The nanobody covered a mostly helical surface of its target, a SelT/SelW/SelH family protein from an unclassified Psychrilyobacter. Two stretches of the target chain formed this surface, with hydrophobic side chains lying among charged ones. All structures and outcomes described here were computed, and none was tested experimentally.

Target sequence, possibly one domain of the protein: MKPVLSIEFCISCGYEKRALTLMETFVRLYKNDVSSFNLIPSSGGAFEIKFEDLLIFSKRSEDRFPITEELLRTLDEKIRDKK

Starting nanobody: QVQLQESGGGSVQAGGSLKLSCAASGRTIRFLSLGWFRQAPGQDREFVATIDLFGDTNYADSVKGRFTISRDNAKNTGYLQMNSLKPEDTAVYYCAAGDPDAGGNSDEWDYWGQGTQVTVSS

Folding the sequences together gives this model.
Amino acid sequence: MKPVLSIEFCISCGYEKRALTLMETFVRLYKNDVSSFNLIPSSGGAFEIKFEDLLIFSKRSEDRFPITEELLRTLDEKIRDKK
Amino acid sequence: QVQLQESGGGSVQAGGSLKLSCAASGRTIRFLSLGWFRQAPGQDREFVATIDLFGDTNYADSVKGRFTISRDNAKNTGYLQMNSLKPEDTAVYYCAAGDPDAGGNSDEWDYWGQGTQVTVSS
Repeated sequence: MKPVLSIEFCISCGYEKRALTLMETFVRLYKNDVSSFNLIPSSGGAFEIKFEDLLIFSKRSEDRFPITEELLRTLDEKIRDKK
Repeated sequence: QVQLQESGGGSVQAGGSLKLSCAASGRTIRFLSLGWFRQAPGQDREFVATIDLFGDTNYADSVKGRFTISRDNAKNTGYLQMNSLKPEDTAVYYCAAGDPDAGGNSDEWDYWGQGTQVTVSS
């Protein structure tokens, strides 16, 4: 089964535009490699990115937003490993 | 870390053409946006063109229709084709690479080349 890619984001913090912009990039790159793309409304300053069960970025842990280039490089490696 | 090196600059008469190259090394530019900026003597660095990882482009009004940004990820290289050059285009041209969302503001770009001089004489 193809993997799931999700973004959990704090909706009350106003992170929805960041989440939607990042998800657009994910969809355009990985639409044939991923079974679903999930946007998960959340709270508490969350901006958490998972590939299957693997947390590949956590704003809660890093206290910053992800660097998109680094995130894409990580995802590319993970997707290749699953094939 | 990405290292960028511009080439293809030089002197040309007004109405002429030049093609700049931006060779990247260190890692692939596949996940980066590329941009060209320029700086004339006594002026601030000015946005010229960007191309994102999907090939979508954006241009400063002053160069629209005359300049074309492109990229070749297999060669890890970006390009700026400059046609119908004017003396006002005289500047040091800088290649930049950055986050996919980077735009016309120079502080959005993480990696910069050393620059290449373009001189357009009347």

Residues are numbered sequentially along each chain, not by an antibody scheme. At the start, the binder's CDR1 lay against target Glu69, Leu72, Arg73 and Asp76. CDR2 covered target Thr25, Arg28 and Leu29, and CDR3 reached target Thr68. Every mutation was made in the binder, on the best design so far, called the working design.

## Round 1: CDR2 and CDR3

L53F+D99H made for a far worse predicted binder and was dropped. Binder Leu53 had packed against target Leu29, while binder Asp99 had hydrogen-bonded to target Thr68, including its backbone. The variant could not be placed reliably on the target. Phenylalanine may have been too bulky, or histidine a poor substitute for a small carboxylate, but the effects could not be separated.

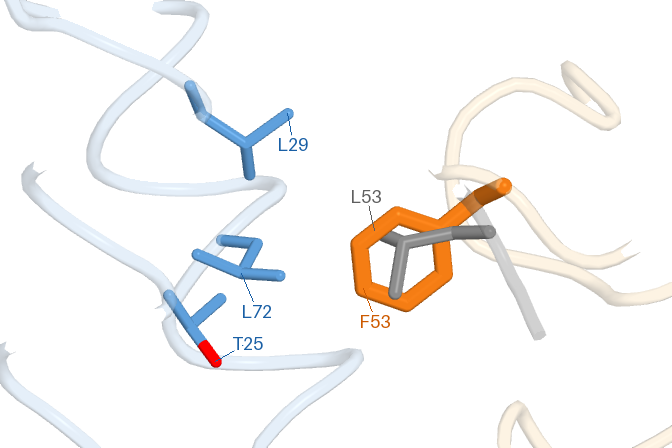
L53F is shown near target Thr25, Leu29 and Leu72, with the old side chain gray, the new one orange and target residues blue. The close-ups each come from a single predicted structure, whose polar contacts are dashed; only those that persist from model to model count as bonds in the text.

## Round 2: Position 27

With R27K, predicted binding stayed about where it was. Binder Arg27, in CDR1, had formed a salt bridge with target Glu69 and rested against target Arg73 despite their like charges. Lysine stayed against Arg73 but lost the bridge, and a hydrogen bond from binder Asp99 to target Thr68 also disappeared. The contacts did not explain why these losses cost so little. The working design kept arginine.

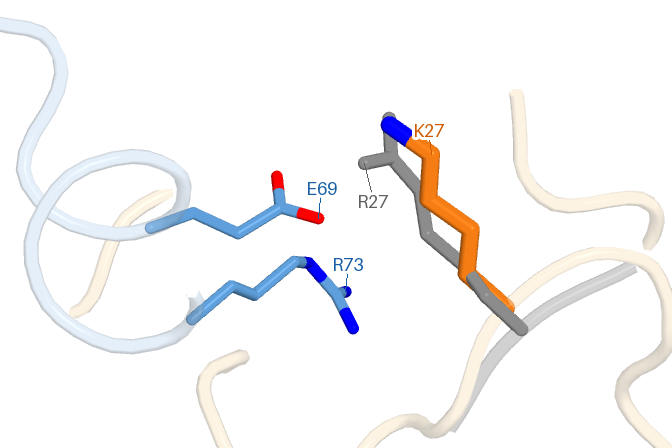
R27K is shown beside target Glu69 and Arg73.

## Round 3: Positions 54 and 56

F54Q+D56N was a large loss for predicted binding and was discarded. In CDR2, Phe54 had lain across target Thr25, Arg28 and Leu29, and Asp56 had formed a salt bridge with that same arginine. The amides removed both an aromatic face and a complementary charge, and no dependable pose emerged.

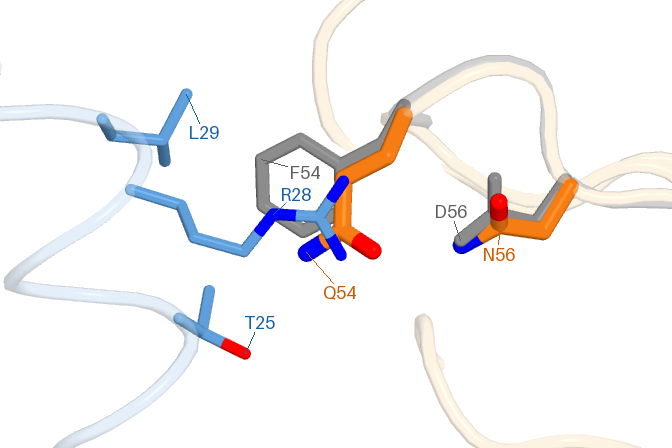
F54Q+D56N is laid onto the earlier design's pose beside target Thr25, Arg28 and Leu29.

## Round 4: All three loops

When the binder carried R27F+F54L+D101N, its predicted affinity fell. Phenylalanine could not reproduce binder Arg27's salt bridge with target Glu69, and leucine offered less surface than binder Phe54 to the patch around target Leu29. Binder Asp101 had only grazed target Thr21, so it had little contact to lose. The variant's position was uncertain, and it was set aside.

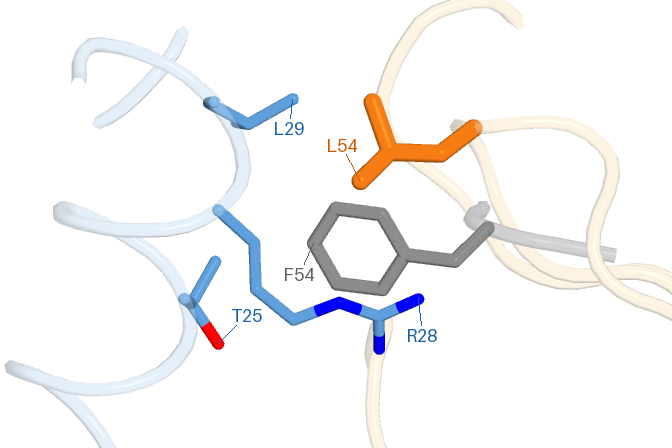
F54L is shown with target Thr25, Arg28 and Leu29.

## Round 5: Positions 54 and 99

The binder bearing F54S+D99E fell far short of the working design in the predictions and was not kept. Serine was too small to cover what binder Phe54 had covered. Glutamate retained the charge of binder Asp99, but its extra methylene may have carried the carboxylate past target Thr68. Without a trustworthy pose, both explanations remained inferences.

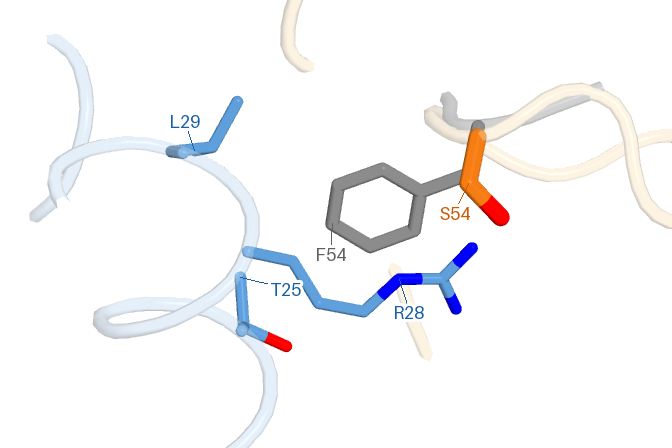
F54S is laid onto the earlier design's pose near target Thr25, Arg28 and Leu29.

## Round 6: CDR1 charges and position 54

R27E+R30E+F54Q made for a much poorer predicted binder and was rejected. Binder Arg27 and Arg30 had paired with target Glu69 and Asp76, respectively, while sitting near target Arg73 and Arg80. Reversing their charges could have eased repulsion from those arginines, but it would also have set acid against acid. The Phe54 ring was removed too, and no clear binding arrangement was found.

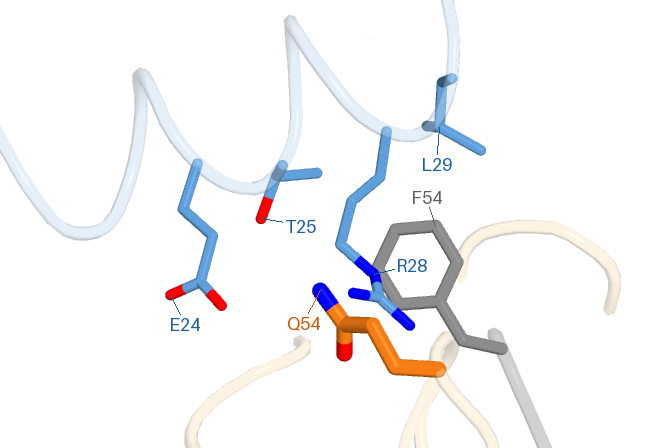
F54Q is shown with target Glu24, Thr25, Arg28 and Leu29.

## Round 7: Positions 31 and 54

With F31L+F54I, predicted binding got far worse, and the working design stood. Binder Phe31, in CDR1, had packed against target Glu69, Leu72, Arg73 and Asp76, while binder Phe54 covered the other stretch. Both replacements were hydrophobic, yet the pose was unresolved. This suggested that size or shape mattered at one or both positions.

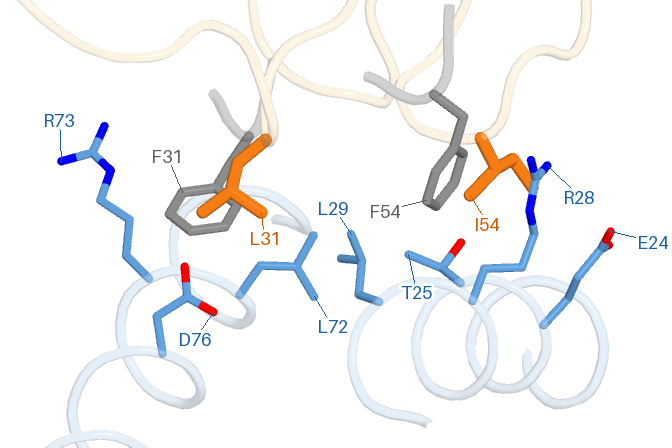
F31L+F54I is shown among target Glu24, Thr25, Arg28, Leu29, Leu72, Arg73 and Asp76.

## Round 8: Positions 31 and 54

F31L+F54Q was a heavy loss for predicted binding and was also dropped. The same rings were removed, now with a polar side chain facing target Thr25, Arg28 and Leu29, and again the binder had no reliable placement. Every replacement of binder Phe54 had fared poorly, although always alongside other mutations.

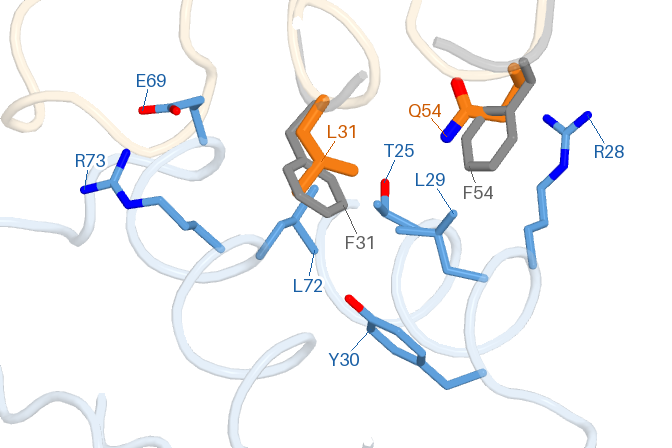
F31L+F54Q is laid onto the earlier design's pose among target Thr25, Arg28, Leu29, Tyr30, Glu69, Leu72 and Arg73.

## Round 9: Positions 31 and 53

When the binder carried F31R+L53I, its predicted affinity rose, and this became the working design. Binder Arg31 kept phenylalanine's contact with target Leu72, reached target Leu29 and formed a salt bridge with target Asp76. Arginine plausibly suited the spot because its long stem could lie on the leucines while its tip met the acid.

Binder Ile53 only brushed target Thr25, Leu29 and Leu72, where leucine had packed against Leu29. In CDR3, Asp99 gained a hydrogen bond to the backbone of target Glu69, and Pro100 settled against that residue. Neither mutation was tested alone.

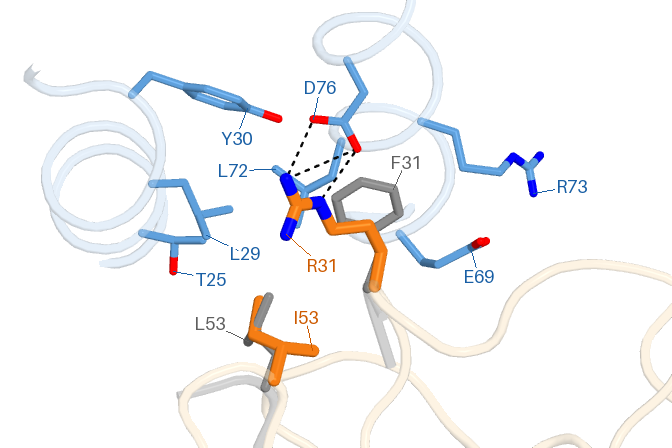
F31R+L53I is shown among target Thr25, Leu29, Tyr30, Glu69, Leu72, Arg73 and Asp76.

## Round 10: Positions 30, 31 and 99

The binder bearing R30S+R31S+D99E was predicted to underperform the working design and went no further. Both binder arginines had formed salt bridges with target Asp76, and serine could supply neither their charge nor Arg31's packing. Lengthening binder Asp99 may also have disturbed its bonds to the backbone of target Thr68 and Glu69. The pose was too uncertain to tell.

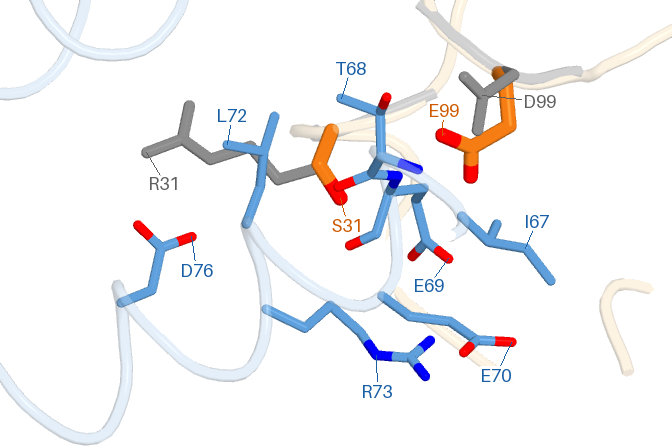
R31S+D99E is laid onto the earlier design's pose near target Ile67, Thr68, Glu69, Glu70, Leu72, Arg73 and Asp76.

## Round 11: Position 31

R31K made for a far worse predicted binder, with no dependable pose, so arginine stayed. This single mutation showed that positive charge was not enough here in the predictions. Arginine's flat guanidinium group probably combined packing on target Leu29 and Leu72 with bonding to target Asp76 in a way lysine could not. Breadth may have mattered, since the uncharged but flat phenylalanine had also supported an interface.

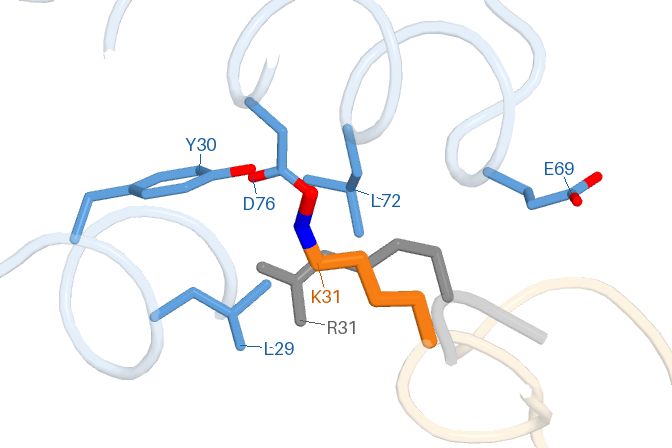
R31K is shown with target Leu29, Tyr30, Glu69, Leu72 and Asp76.

## Round 12: Positions 30 and 100

With R30Y+P100V, predicted binding got better, and both mutations were carried forward. Binder Tyr30 replaced a salt bridge to target Asp76 with a hydrogen bond and packing, while binder Arg31 still supplied a countercharge. Binder Val100 kept proline's contact with target Thr68 but not with Glu69. Binder Thr28 also gained hydrogen bonds to target Arg73, including through its own backbone. The loops may have seated more favorably, though neither mutation could be credited alone.

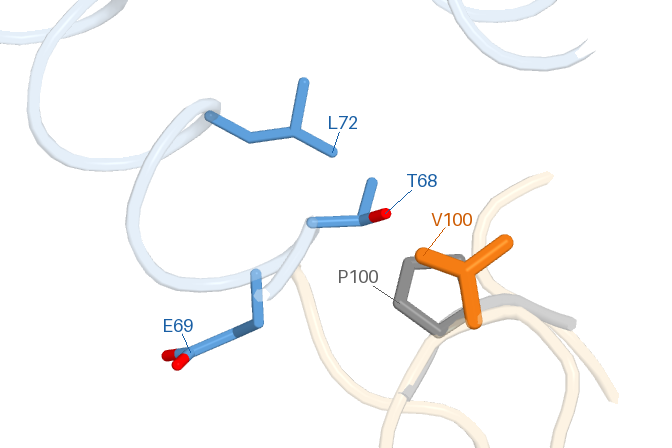
P100V is shown near target Thr68, Glu69 and Leu72.

## Round 13: Position 27

R27K was a gain for predicted binding and joined the working design. Unlike in round 2, binder Lys27 retained the salt bridge with target Glu69, and it still rested against target Arg73. Binder Arg31 now packed against Arg73 as well. The different outcome suggested that lysine's value depended on the mutations accumulated around it.

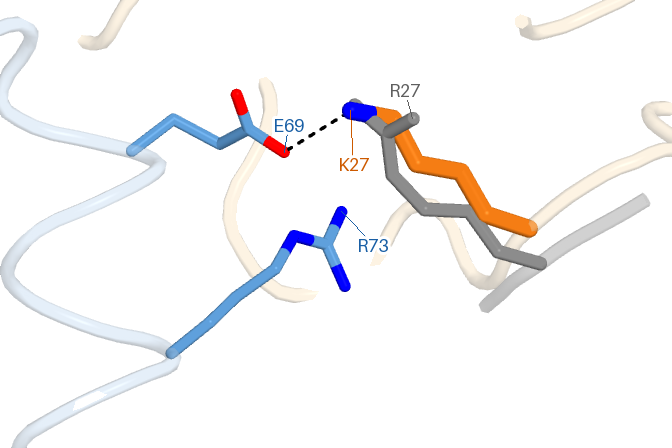
R27K is shown with target Glu69 and Arg73.

## Round 14: Position 56

When the binder carried D56E, its predicted affinity held roughly steady, and the mutation was not adopted. Glutamate formed the same salt bridge with target Arg28 as aspartate had. The flexible arginine could presumably accommodate either length of acid.

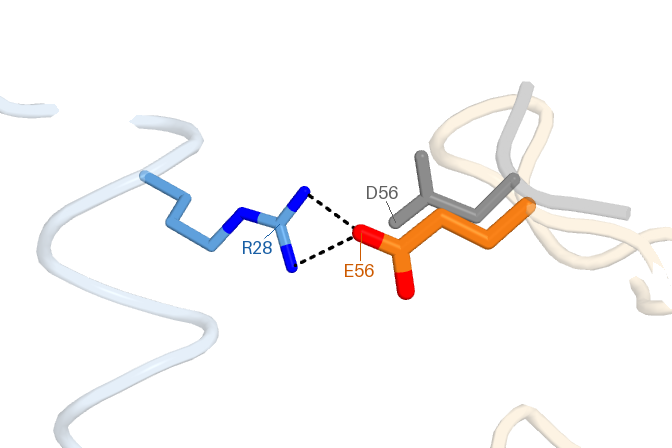
D56E is shown beside target Arg28.

## Round 15: Positions 56, 101 and 110

The binder bearing D56E+D101Y+D110S outperformed the working design in the predictions and replaced it. Binder Asp101 had made no lasting contact, whereas Tyr101 packed against target Thr21 and Thr68 and hydrogen-bonded to target Thr25 and the Thr21 backbone. A ring tipped with a hydroxyl suited these threonines, which offered both methyl groups and polar atoms.

Binder Glu56 kept the bridge to target Arg28, and binder position 110 had no stable contact before or after. As D56E alone had been about neutral, D101Y was the likeliest source of the gain, though it was not isolated.

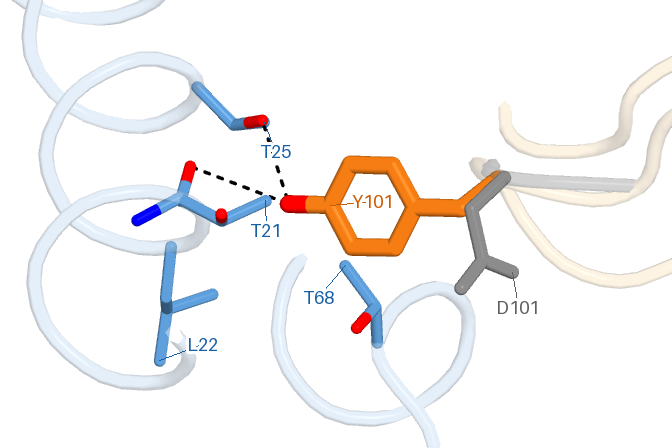
D101Y is shown among target Thr21, Leu22, Thr25 and Thr68.

## Round 16: Positions 29 and 99

I29P+D99S made for a much worse predicted binder, which could not be placed reliably and was discarded. Binder Ile29 had only skimmed target Arg73, but proline could have distorted CDR1. Serine lacked the carboxylate suited to binder Asp99's bonds with the backbone of target Thr68 and Glu69. Histidine, glutamate and serine had now each appeared here in poorer variants, never alone.

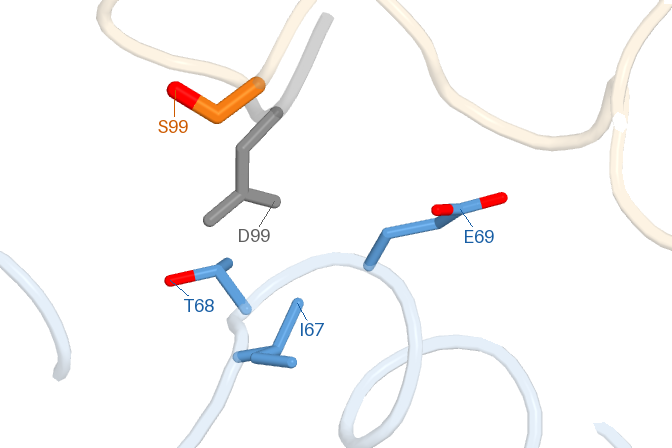
D99S is shown near target Ile67, Thr68 and Glu69.

## Round 17: Positions 27, 30 and 31

With K27R+Y30W+R31Y, predicted binding got far worse, and none of the mutations was kept. Binder Arg27 and Trp30 made no lasting contacts, giving up the salt bridge to target Glu69 and the hydrogen bond to target Asp76. Binder Tyr31 packed against target Glu69 and Leu72, but lost Leu29 and Arg73 and offered Asp76 a hydrogen bond in place of a salt bridge.

The changes extended to CDR3. Binder Asp99 gained a hydrogen bond to target Thr68 but lost the Glu69 backbone, and binder Tyr101 lost its bonds to target Thr21 and Thr25. The altered CDR1 may have shifted the whole binder.

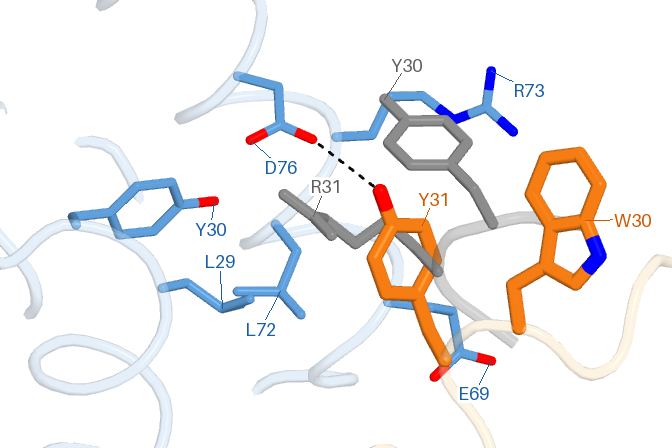
Y30W+R31Y is shown among target Leu29, Tyr30, Glu69, Leu72, Arg73 and Asp76.

## Round 18: Positions 29 and 32

I29E+L32D was a large loss for predicted binding, leaving the working design unchanged. Binder Leu32 had packed against target Glu69, so aspartate would have brought like charges together. Glutamate at binder position 29 could in principle have paired with target Arg73, but removing isoleucine may have unsettled the loop. No credible pose was available to check either idea.

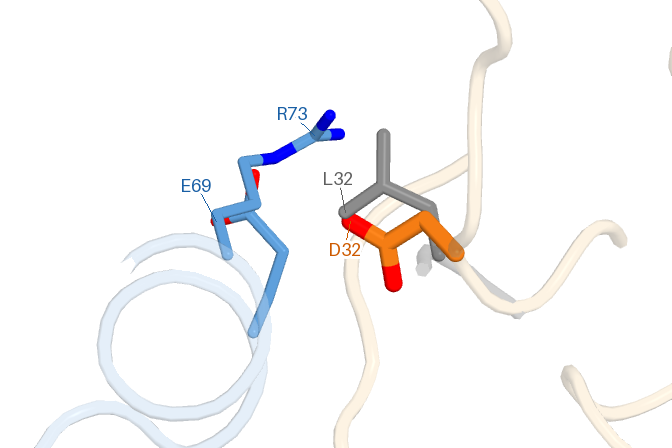
L32D is laid onto the earlier design's pose beside target Glu69 and Arg73.

## The final design

The best design was the one from round 15, carrying R27K+R30Y+F31R+L53I+D56E+P100V+D101Y+D110S. It was predicted to bind far better than the starting nanobody, and its interface was modelled with confidence.

Final nanobody: QVQLQESGGGSVQAGGSLKLSCAASGKTIYRLSLGWFRQAPGQDREFVATIDIFGETNYADSVKGRFTISRDNAKNTGYLQMNSLKPEDTAVYYCAAGDVYAGGNSDEWSYWGQGTQVTVSS

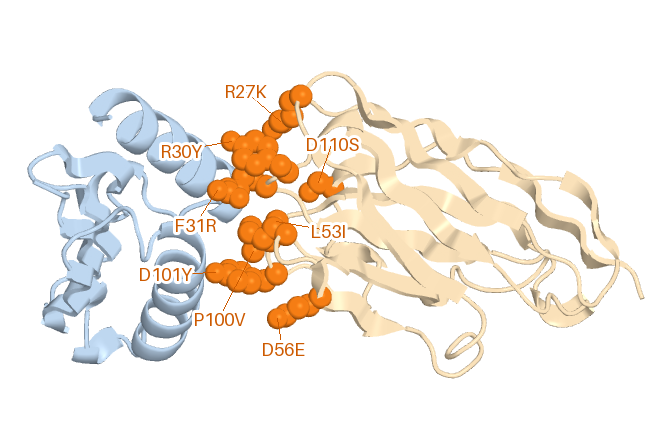
The final complex is shown with the target pale blue, the binder pale orange and side chains that differ from the start as orange spheres.

## What the predictions favored

In CDR1, the predictions favored arginine at position 31, lying on target Leu29, Leu72 and Arg73 and pairing with Asp76. Around it, binder Lys27 paired with target Glu69, Thr28 bonded to target Arg73, Tyr30 bonded to target Asp76, and Leu32 packed against target Glu69. In CDR2, they favored phenylalanine at 54 over target Thr25, Arg28 and Leu29, with either acid at 56 to meet Arg28. In CDR3, they favored aspartate at 99 for the backbone of target Thr68 and Glu69, a compact nonpolar residue at 100, and tyrosine at 101 among the target's threonines.

The clearest thing to avoid was lysine at binder position 31. Evidence from combined mutations also argued against replacing binder Phe54 or Asp99, putting leucine, serine or tyrosine at 31, and introducing acids or proline into CDR1. Overall, the predictions favored side chains that could pack on this surface while also meeting its charged and polar groups.